Antibody Fv variants against Haemophilus influenzae dihydroneopterin aldolase

The target was dihydroneopterin aldolase from Haemophilus influenzae, its residues written without a prefix: MDRVFIEELTVFAQIGVYDWEQQIKQKLVFDLEMAWDCKQAAETDDVVYCLNYAEVSQAIIDYVESKPFLLIERVAYEVADLLESRYQLQGLKIKLSKPKAVAQARNVGVLIVRGCLK

The starting Fv, numbered sequentially along its heavy (H:) and light (L:) chains, was: VH: QVQLVQSGAEVKKPGASVKVSCKASGYTFVYHAINWMRQAPGQGLEWMGWINPAIGIATYADKFQGRVTFTLDTSISTAYMELSRLRSDDTAVYYCARDGPGPTPGGYFDIWGQGTLVTVSS VL: DVVMTQSPLSLPVTLGQPASISCRSSQSLLRVLGKLWLHWYLQKPGQSPQLLIYELSNRFSGVPDRFSGSGSGTDFTLKISRVEAEDVGVYYCMQNLFRPLTFGQGTKLEIK

Here is the predicted structure of the unmutated complex.
Amino acid sequence: MDRVFIEELTVFAQIGVYDWEQQIKQKLVFDLEMAWDCKQAAETDDVVYCLNYAEVSQAIIDYVESKPFLLIERVAYEVADLLESRYQLQGLKIKLSKPKAVAQARNVGVLIVRGCLK
Amino acid sequence: QVQLVQSGAEVKKPGASVKVSCKASGYTFVYHAINWMRQAPGQGLEWMGWINPAIGIATYADKFQGRVTFTLDTSISTAYMELSRLRSDDTAVYYCARDGPGPTPGGYFDIWGQGTLVTVSS
Amino acid sequence: DVVMTQSPLSLPVTLGQPASISCRSSQSLLRVLGKLWLHWYLQKPGQSPQLLIYELSNRFSGVPDRFSGSGSGTDFTLKISRVEAEDVGVYYCMQNLFRPLTFGQGTKLEIK
């Protein structure tokens, strides 16, 4: 299945279970793969057949930066729900990273998979 | 003028299926998603799902998953809703509506069909 | 599911007087793409619903300026500054940020 992807989409979110975390914005990084049949767009050269990845990116930023969260699992699940609701994605893979969460680790995060990309 | 015209009223027995048509005119069919709603007698509106006519992908509310199918015939600018295994509580007016901003759902419903009464009785 | 709760469910109003309809969501409707995904529809007697207000506060084409929408978070309001006879019907709020899309129960506006 063809895929539209977004790499290293960076947001600054109020995220974490500790009080000090709720006083600052922390970097979260999204990597997305979205199942999308690109054939009709390619044959017609008409944007109506495309997944609007610029809008998808902005929707993620707006949603995540608009309210506090405790857990990155919650962020990833709610973003998945938002995108499935708005864009009719048949398959979705989200990797959400919190790079500075553990000093001894280069990266920590969650990877969730929905629909046909399982 | 932009309009959605639905097929006529239907009377069905429990266990049967019904297929409601929704013919669009006055706009480019593939540029606007079609939503389906229903309204039981004396009750409010319930969203059943939508279909993106550009890509032919339907989304169904969980309540209807497995019983409803949305299809299209883009050559005649028509959307269809088929509901199977009908029960008496499926008696309602069924509406199609156009998503105003475009084929991606999540807009608002700027044009509605006139409604199709489906009565399910033994 | 996001539950949309309207108040009042029945609203008798004297012609020329203001009317106000409340809609409350069970989850915060967050601003996404610069918009609040809350819309209002009017169903006049014997008719299909028609769009009144989209994206919280924008009047749809042909809707008189006596209609206005406002709110934020979980609390939203539709106001009619001076009710006219043609305003009779059932008013529905709807959210479309979260699936499934959900409507309020409706507010029946009547002239007393």

All structures and outcomes here were predicted by computation, and none was confirmed by experiment.

Step 1 made the mutation H:N52Y in CDR-H2, where the asparagine had only grazed the target's Gln88. The change was predicted to make the Fv bind far worse. The variant could not be placed reliably on the target, so no contacts explained the loss, though the ring may have been too bulky for the site. The starting design remained the reference.

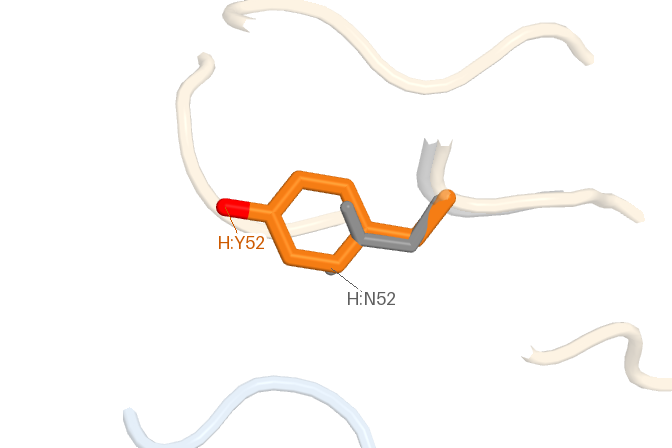
H:N52Y with the old binder laid onto the new pose, the old side chain gray and the new one orange; target residues, blue in other close-ups, are not drawn here. Here and below, any dashes link polar atoms that lie close in one sampled model; only those that persist from model to model count as bonds in the text.

Step 2 combined H:I55R and L:L30P. H:Ile55 had rested on Trp36, and L:Leu30 on Tyr63 and Lys67. Relative to the reference, the pair gave a far better predicted binder, and both mutations were carried forward. The arginine stayed on Trp36, the proline lay against Ser66, and H:Ile57 lost contact with Gln90. Proline may have stiffened CDR-L1 in a shape suited to the target's helix, but the two effects were not separated.

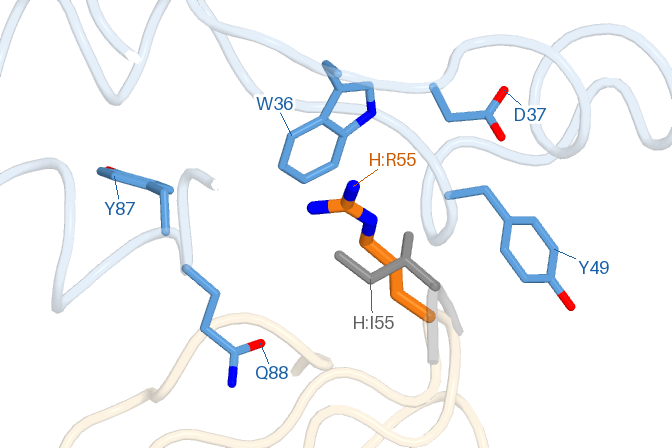
H:I55R with the target's Trp36, Asp37, Tyr49, Tyr87 and Gln88.

Step 3 paired H:I57L with L:R99Q. H:Ile57 had leaned on Gln88 and hydrogen-bonded to it through its own backbone, while L:Arg99 had touched Ser85. Carrying both, the Fv was expected to bind about as well as the reference, which stood. Leucine kept the Gln88 contacts and reached Gln90, and glutamine formed hydrogen bonds with Ser85. Contacts also appeared elsewhere with Gln40, Asp81 and Arg86, apparently without net benefit.

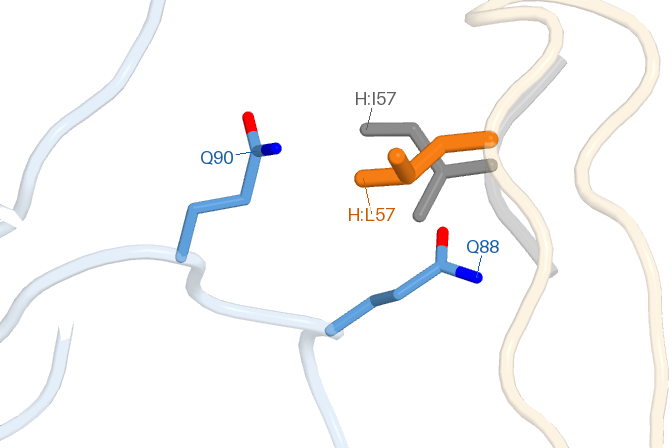
H:I57L with the target's Gln88 and Gln90.

Step 4 introduced H:P105R and L:R99L, replacing a proline that brushed Arg86 and the arginine beside Ser85. These left predicted binding about the same and were not kept. H:Arg105 hydrogen-bonded to Tyr87 but lay against the similarly charged Arg86, and L:Leu99 stayed on Ser85. The backbones of H:Gly106 and L:Leu97 gained bonds to Arg86, while H:Tyr31 lost its bond to Asp46. Gains and penalties may have cancelled.

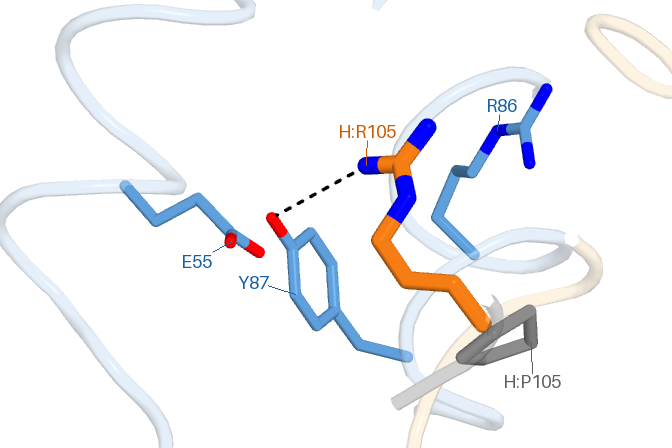
H:P105R with the target's Glu55, Arg86 and Tyr87.

Step 5 tried H:Y31R with L:W37Y. H:Tyr31 had hydrogen-bonded to Asp46 and covered Val48, and the framework residue L:Trp37 had lain against Arg86. Compared with the reference, the variant was modelled as an equivalent binder and was set aside. Both new side chains only skimmed those partners, and H:Pro103 left Val48. H:Thr104 and H:Pro105 closed on Arg86, which perhaps compensated.

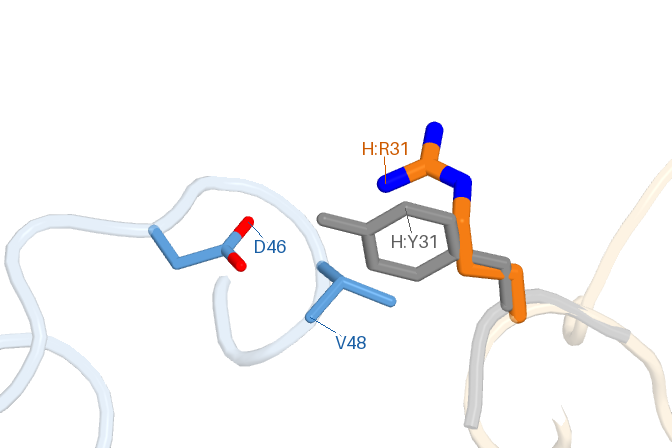
H:Y31R with the target's Asp46 and Val48.

Step 6 made H:P105F alone, at the CDR-H3 proline bordering Arg86. With this mutation the Fv was predicted to bind much like the reference, which was retained. The ring settled against Ser85 and Arg86, and L:Arg99 bonded to the backbone of Glu84, but the bond from H:Tyr31 to Asp46 disappeared. Extra nonpolar surface seemed to offer little on this polar patch.

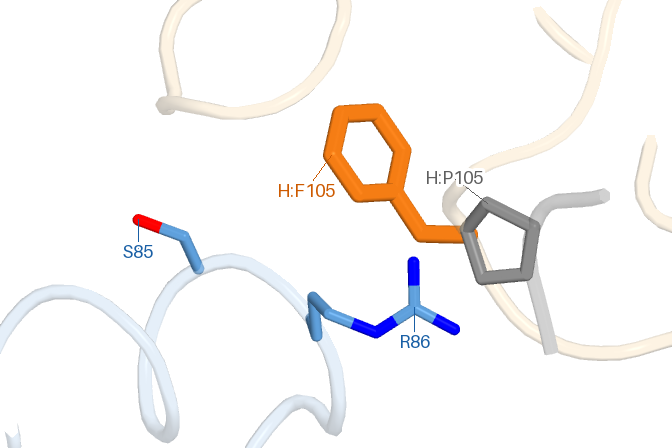
H:P105F with the target's Ser85 and Arg86.

Step 7 combined H:R55Q and L:R99L, replacing the arginines that touched Trp36 and Ser85, respectively. Together they made the Fv bind worse in the prediction and were dropped. Each replacement kept its partner. H:Trp50 lost Gln88, although other residues gained contacts with Asp46, Arg86 and Gln88. Since L:R99L had been tolerated in step 4, the likelier cause was a polar amide suiting the Trp36 ring poorly, but neither mutation was tested alone.

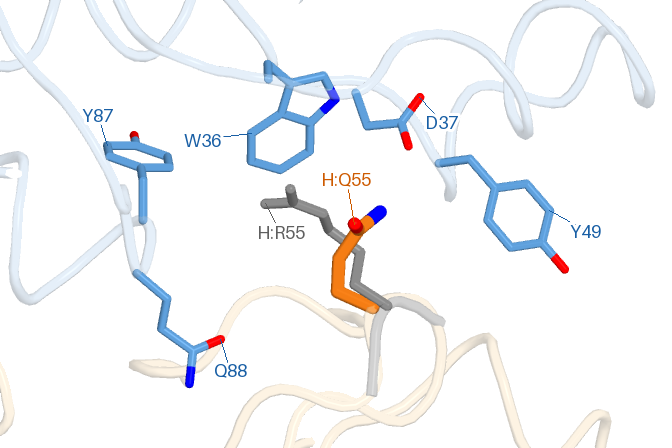
H:R55Q with the target's Trp36, Asp37, Tyr49, Tyr87 and Gln88.

Step 8 joined H:V30I to H:R55I, which restored the starting residue at that position. H:Val30 had been in marginal contact with Val48 and Tyr49, and H:Arg55 had rested on Trp36. Against the reference this was a better predicted binder, and it became the new reference. H:Ile30 remained peripheral and H:Ile55 held Trp36. L:Phe98 gained Asp81 and Leu82, L:Arg99 bonded to the Glu84 backbone, and H:Tyr31 lost its Asp46 bond. Isoleucine plausibly suited the aromatic Trp36, though either mutation could have been responsible. The result also suggested that the gain in step 2 had come from L:Pro30.

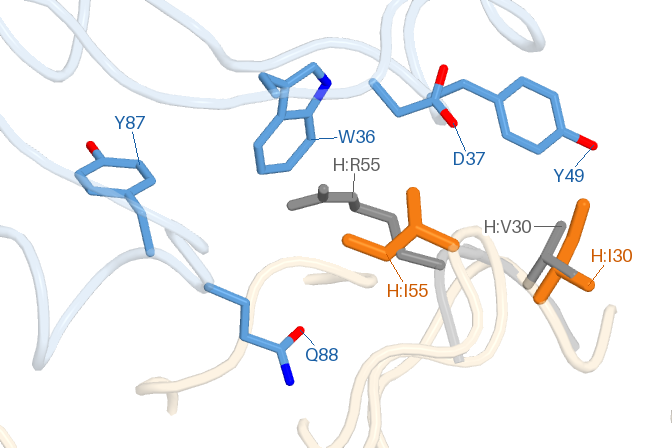
H:R55I and H:V30I with the target's Trp36, Asp37, Tyr49, Tyr87 and Gln88.

Step 9 brought together H:I57L and H:P105R. In this reference H:Ile57 had touched Gln88 and Gln90, its backbone bonded to Gln88, while H:Pro105 had grazed Arg86 and Gln88. Carrying the pair, the Fv was expected to bind no differently, so the reference stood. Leucine reproduced the isoleucine's contacts, as might be expected of an isomer, and the H:Arg105 backbone bonded to Arg86. Gains at Asp46, Val48 and Tyr49 may have been offset as H:Thr59 lost its Gln88 bond and L:Val32 left Tyr63.

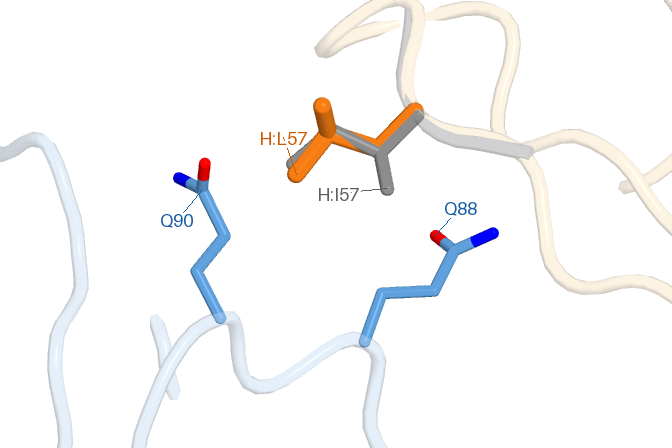
H:I57L beside the target's Gln88 and Gln90.

Step 10 repeated H:I57L and H:P105R and added H:G106S and L:R99Q. The first two sites began as in step 9. H:Gly106 had brushed Arg86, and L:Arg99 had touched and hydrogen-bonded to Glu84 and Ser85. The set made predicted binding slightly better, and all four mutations entered the reference. H:Leu57 kept the existing contacts, H:Arg105 bonded to the Ser85 backbone near the positive Arg86, and H:Ser106 had no lasting partner. L:Gln99 preserved the bonds to Glu84 and Ser85. Comparison with step 9 pointed to one or both added mutations, perhaps through loop shape or reduced positive charge, but the contacts gave no clear explanation.

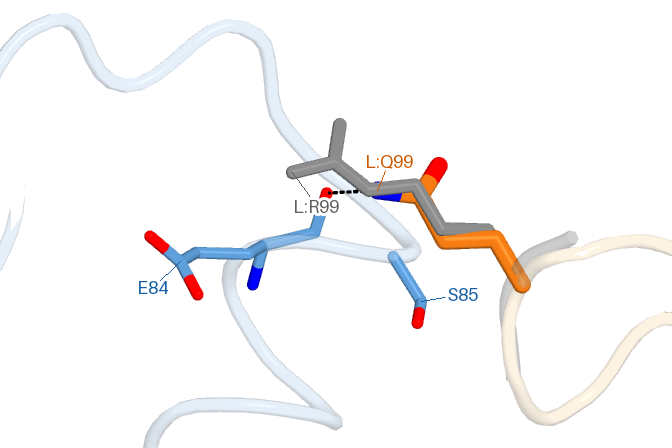
L:R99Q with the target's Glu84 and Ser85.

Step 11 tested H:P103F with L:R31H. The proline had sat on Val48, and the arginine had scarcely reached Asp62. Relative to the reference, the result was computed to be an equivalent binder and was not adopted. Phenylalanine spread over Val47 as well as Val48, while histidine stayed at the fringe of Asp62. The smaller proline may already have supplied the useful nonpolar contact.

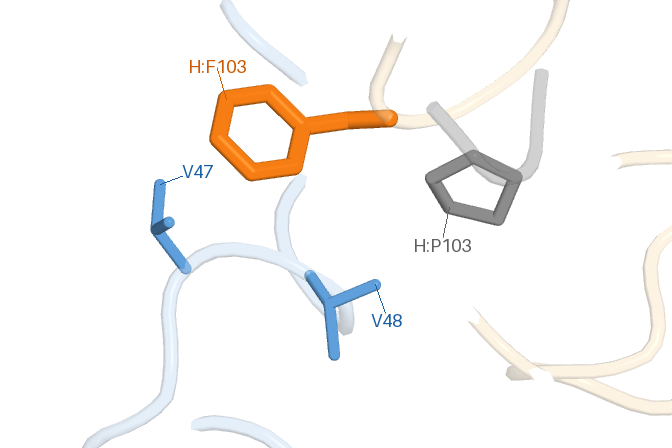
H:P103F with the target's Val47 and Val48, the old binder laid onto the new pose.

Step 12 made the single mutation L:N96S in CDR-L3, where the asparagine's backbone had hydrogen-bonded to Arg86. With serine, the Fv was predicted to be a slightly stronger binder, and it became the reference. L:Ser96 made no persistent contact with the target, so direct interactions did not explain the gain. A smaller side chain may have let the loop settle more comfortably.

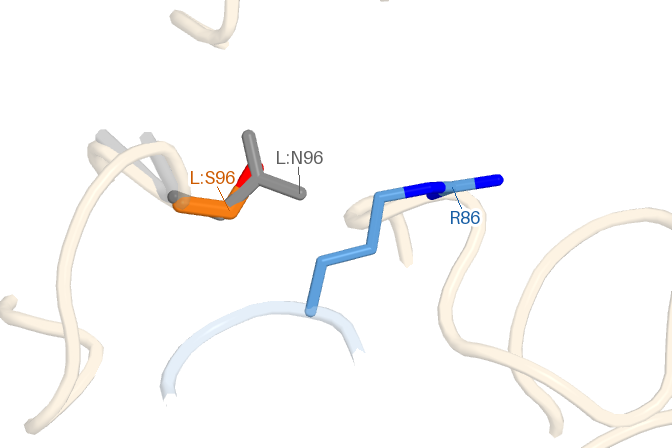
L:N96S with the target's Arg86.

Step 13 introduced L:L33Y in CDR-L1. The leucine had nestled against Glu55, Gln58 and Ala59 on a target helix, with its backbone bonded to Asp62. The mutation made modelled binding far worse and was discarded. Tyrosine kept those contacts, reached Arg86, and hydrogen-bonded to Tyr87 and the Glu55 backbone, and the heavy chain gained contacts too. None of this accounted for the loss. Possibly the larger ring strained the fit, or burying its hydroxyl cost more than the new bonds returned.

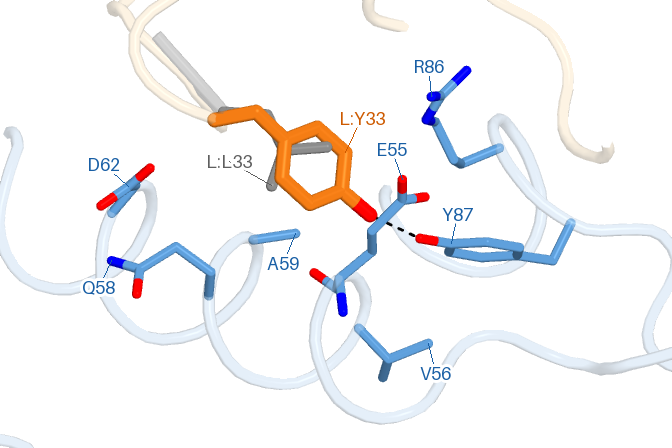
L:L33Y with the target's Glu55, Gln58, Ala59, Asp62, Arg86 and Tyr87.

Step 14 paired L:G34N with L:Q99H. The glycine had lightly touched Asp62, and the glutamine had bonded to Ser85 and the Glu84 backbone. Beside the reference, the variant was an equivalent binder by prediction, and neither mutation was kept. Asparagine remained marginal, while histidine traded the Glu84 bond for one to the Ser85 backbone, probably an even exchange. H:Thr104 and L:Leu33 also met Arg86.

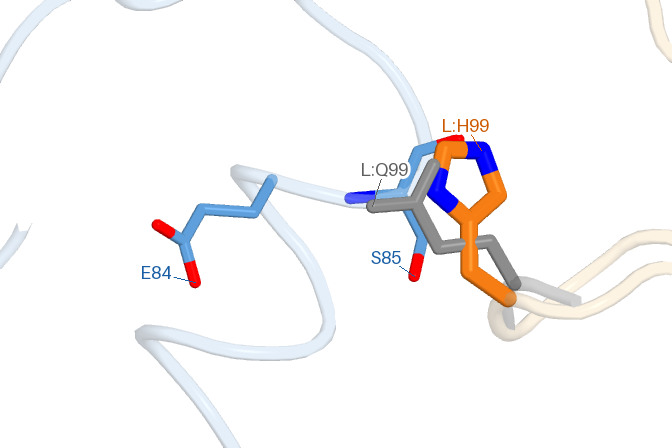
L:Q99H with the target's Glu84 and Ser85.

Step 15 combined H:R105F, L:W37Y, L:F98H and L:Q99R. H:Arg105 had hydrogen-bonded to Ser85 and Arg86, and L:Trp37 had flanked Arg86. L:Phe98 had lain against Tyr63, Asp81 and Leu82, and L:Gln99 had bonded to Glu84 and Ser85. Carrying all four, the Fv was expected to be a weaker binder, and the reference stood. The hydrogen bonds from H:105 and L:99 vanished, although L:Tyr37 formed one to Arg86. L:His98 retained only Tyr63, while L:Pro30 lost Tyr63 and L:Leu97 lost Leu82. The other three residues had been tolerated earlier, so a polar histidine loosening this largely nonpolar cluster was a plausible but unisolated cause.

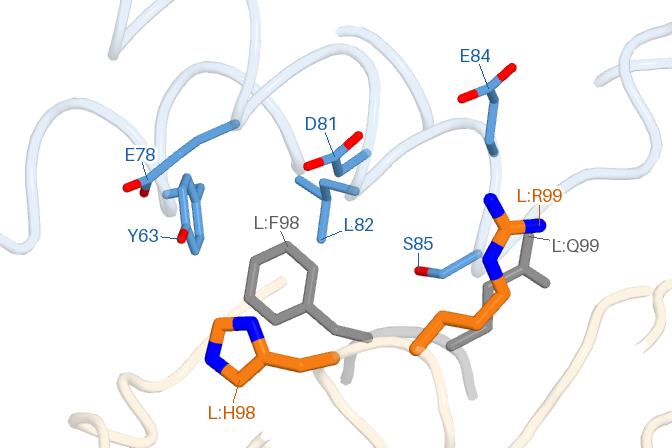
L:F98H and L:Q99R with the target's Tyr63, Glu78, Asp81, Leu82, Glu84 and Ser85.

The best design of the series came from step 12 and was predicted to bind far better than the start, with a confidently modelled interface. It carried H:V30I, H:I57L, H:P105R, H:G106S, L:L30P, L:N96S and L:R99Q: VH: QVQLVQSGAEVKKPGASVKVSCKASGYTFIYHAINWMRQAPGQGLEWMGWINPAIGLATYADKFQGRVTFTLDTSISTAYMELSRLRSDDTAVYYCARDGPGPTRSGYFDIWGQGTLVTVSS VL: DVVMTQSPLSLPVTLGQPASISCRSSQSLPRVLGKLWLHWYLQKPGQSPQLLIYELSNRFSGVPDRFSGSGSGTDFTLKISRVEAEDVGVYYCMQSLFQPLTFGQGTKLEIK

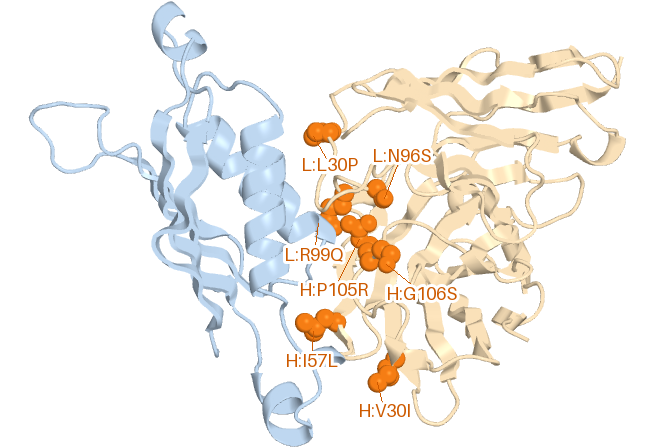
The final complex, with the target pale blue, the binder pale orange and the side chains that differ from the start as orange spheres.

Overall, the predictions favored nonpolar light-chain residues along the target's helices: L:Pro30 at Tyr63 and Ser66, L:Val32 and L:Leu33 around Ala59, and L:Leu97 and L:Phe98 at Leu82. On the heavy chain they favored H:Ile55 on Trp36 and either isoleucine or leucine at H:57, which surrounded Gln88 together with H:Trp50 and H:Thr59. H:Tyr31, H:Pro103 and H:Ala54 covered Val48 and Tyr49. From Glu84 to Arg86, the preferred design used hydrogen bonds from L:Gln99 and H:Arg105 and an aromatic ring at L:37, although these positions tolerated alternatives, and serine was slightly preferred at L:96. The predictions argued most clearly against tyrosine at H:52 or L:33, and more tentatively against glutamine at H:55 and histidine at L:98. Added contacts alone were a poor guide to better predicted binding.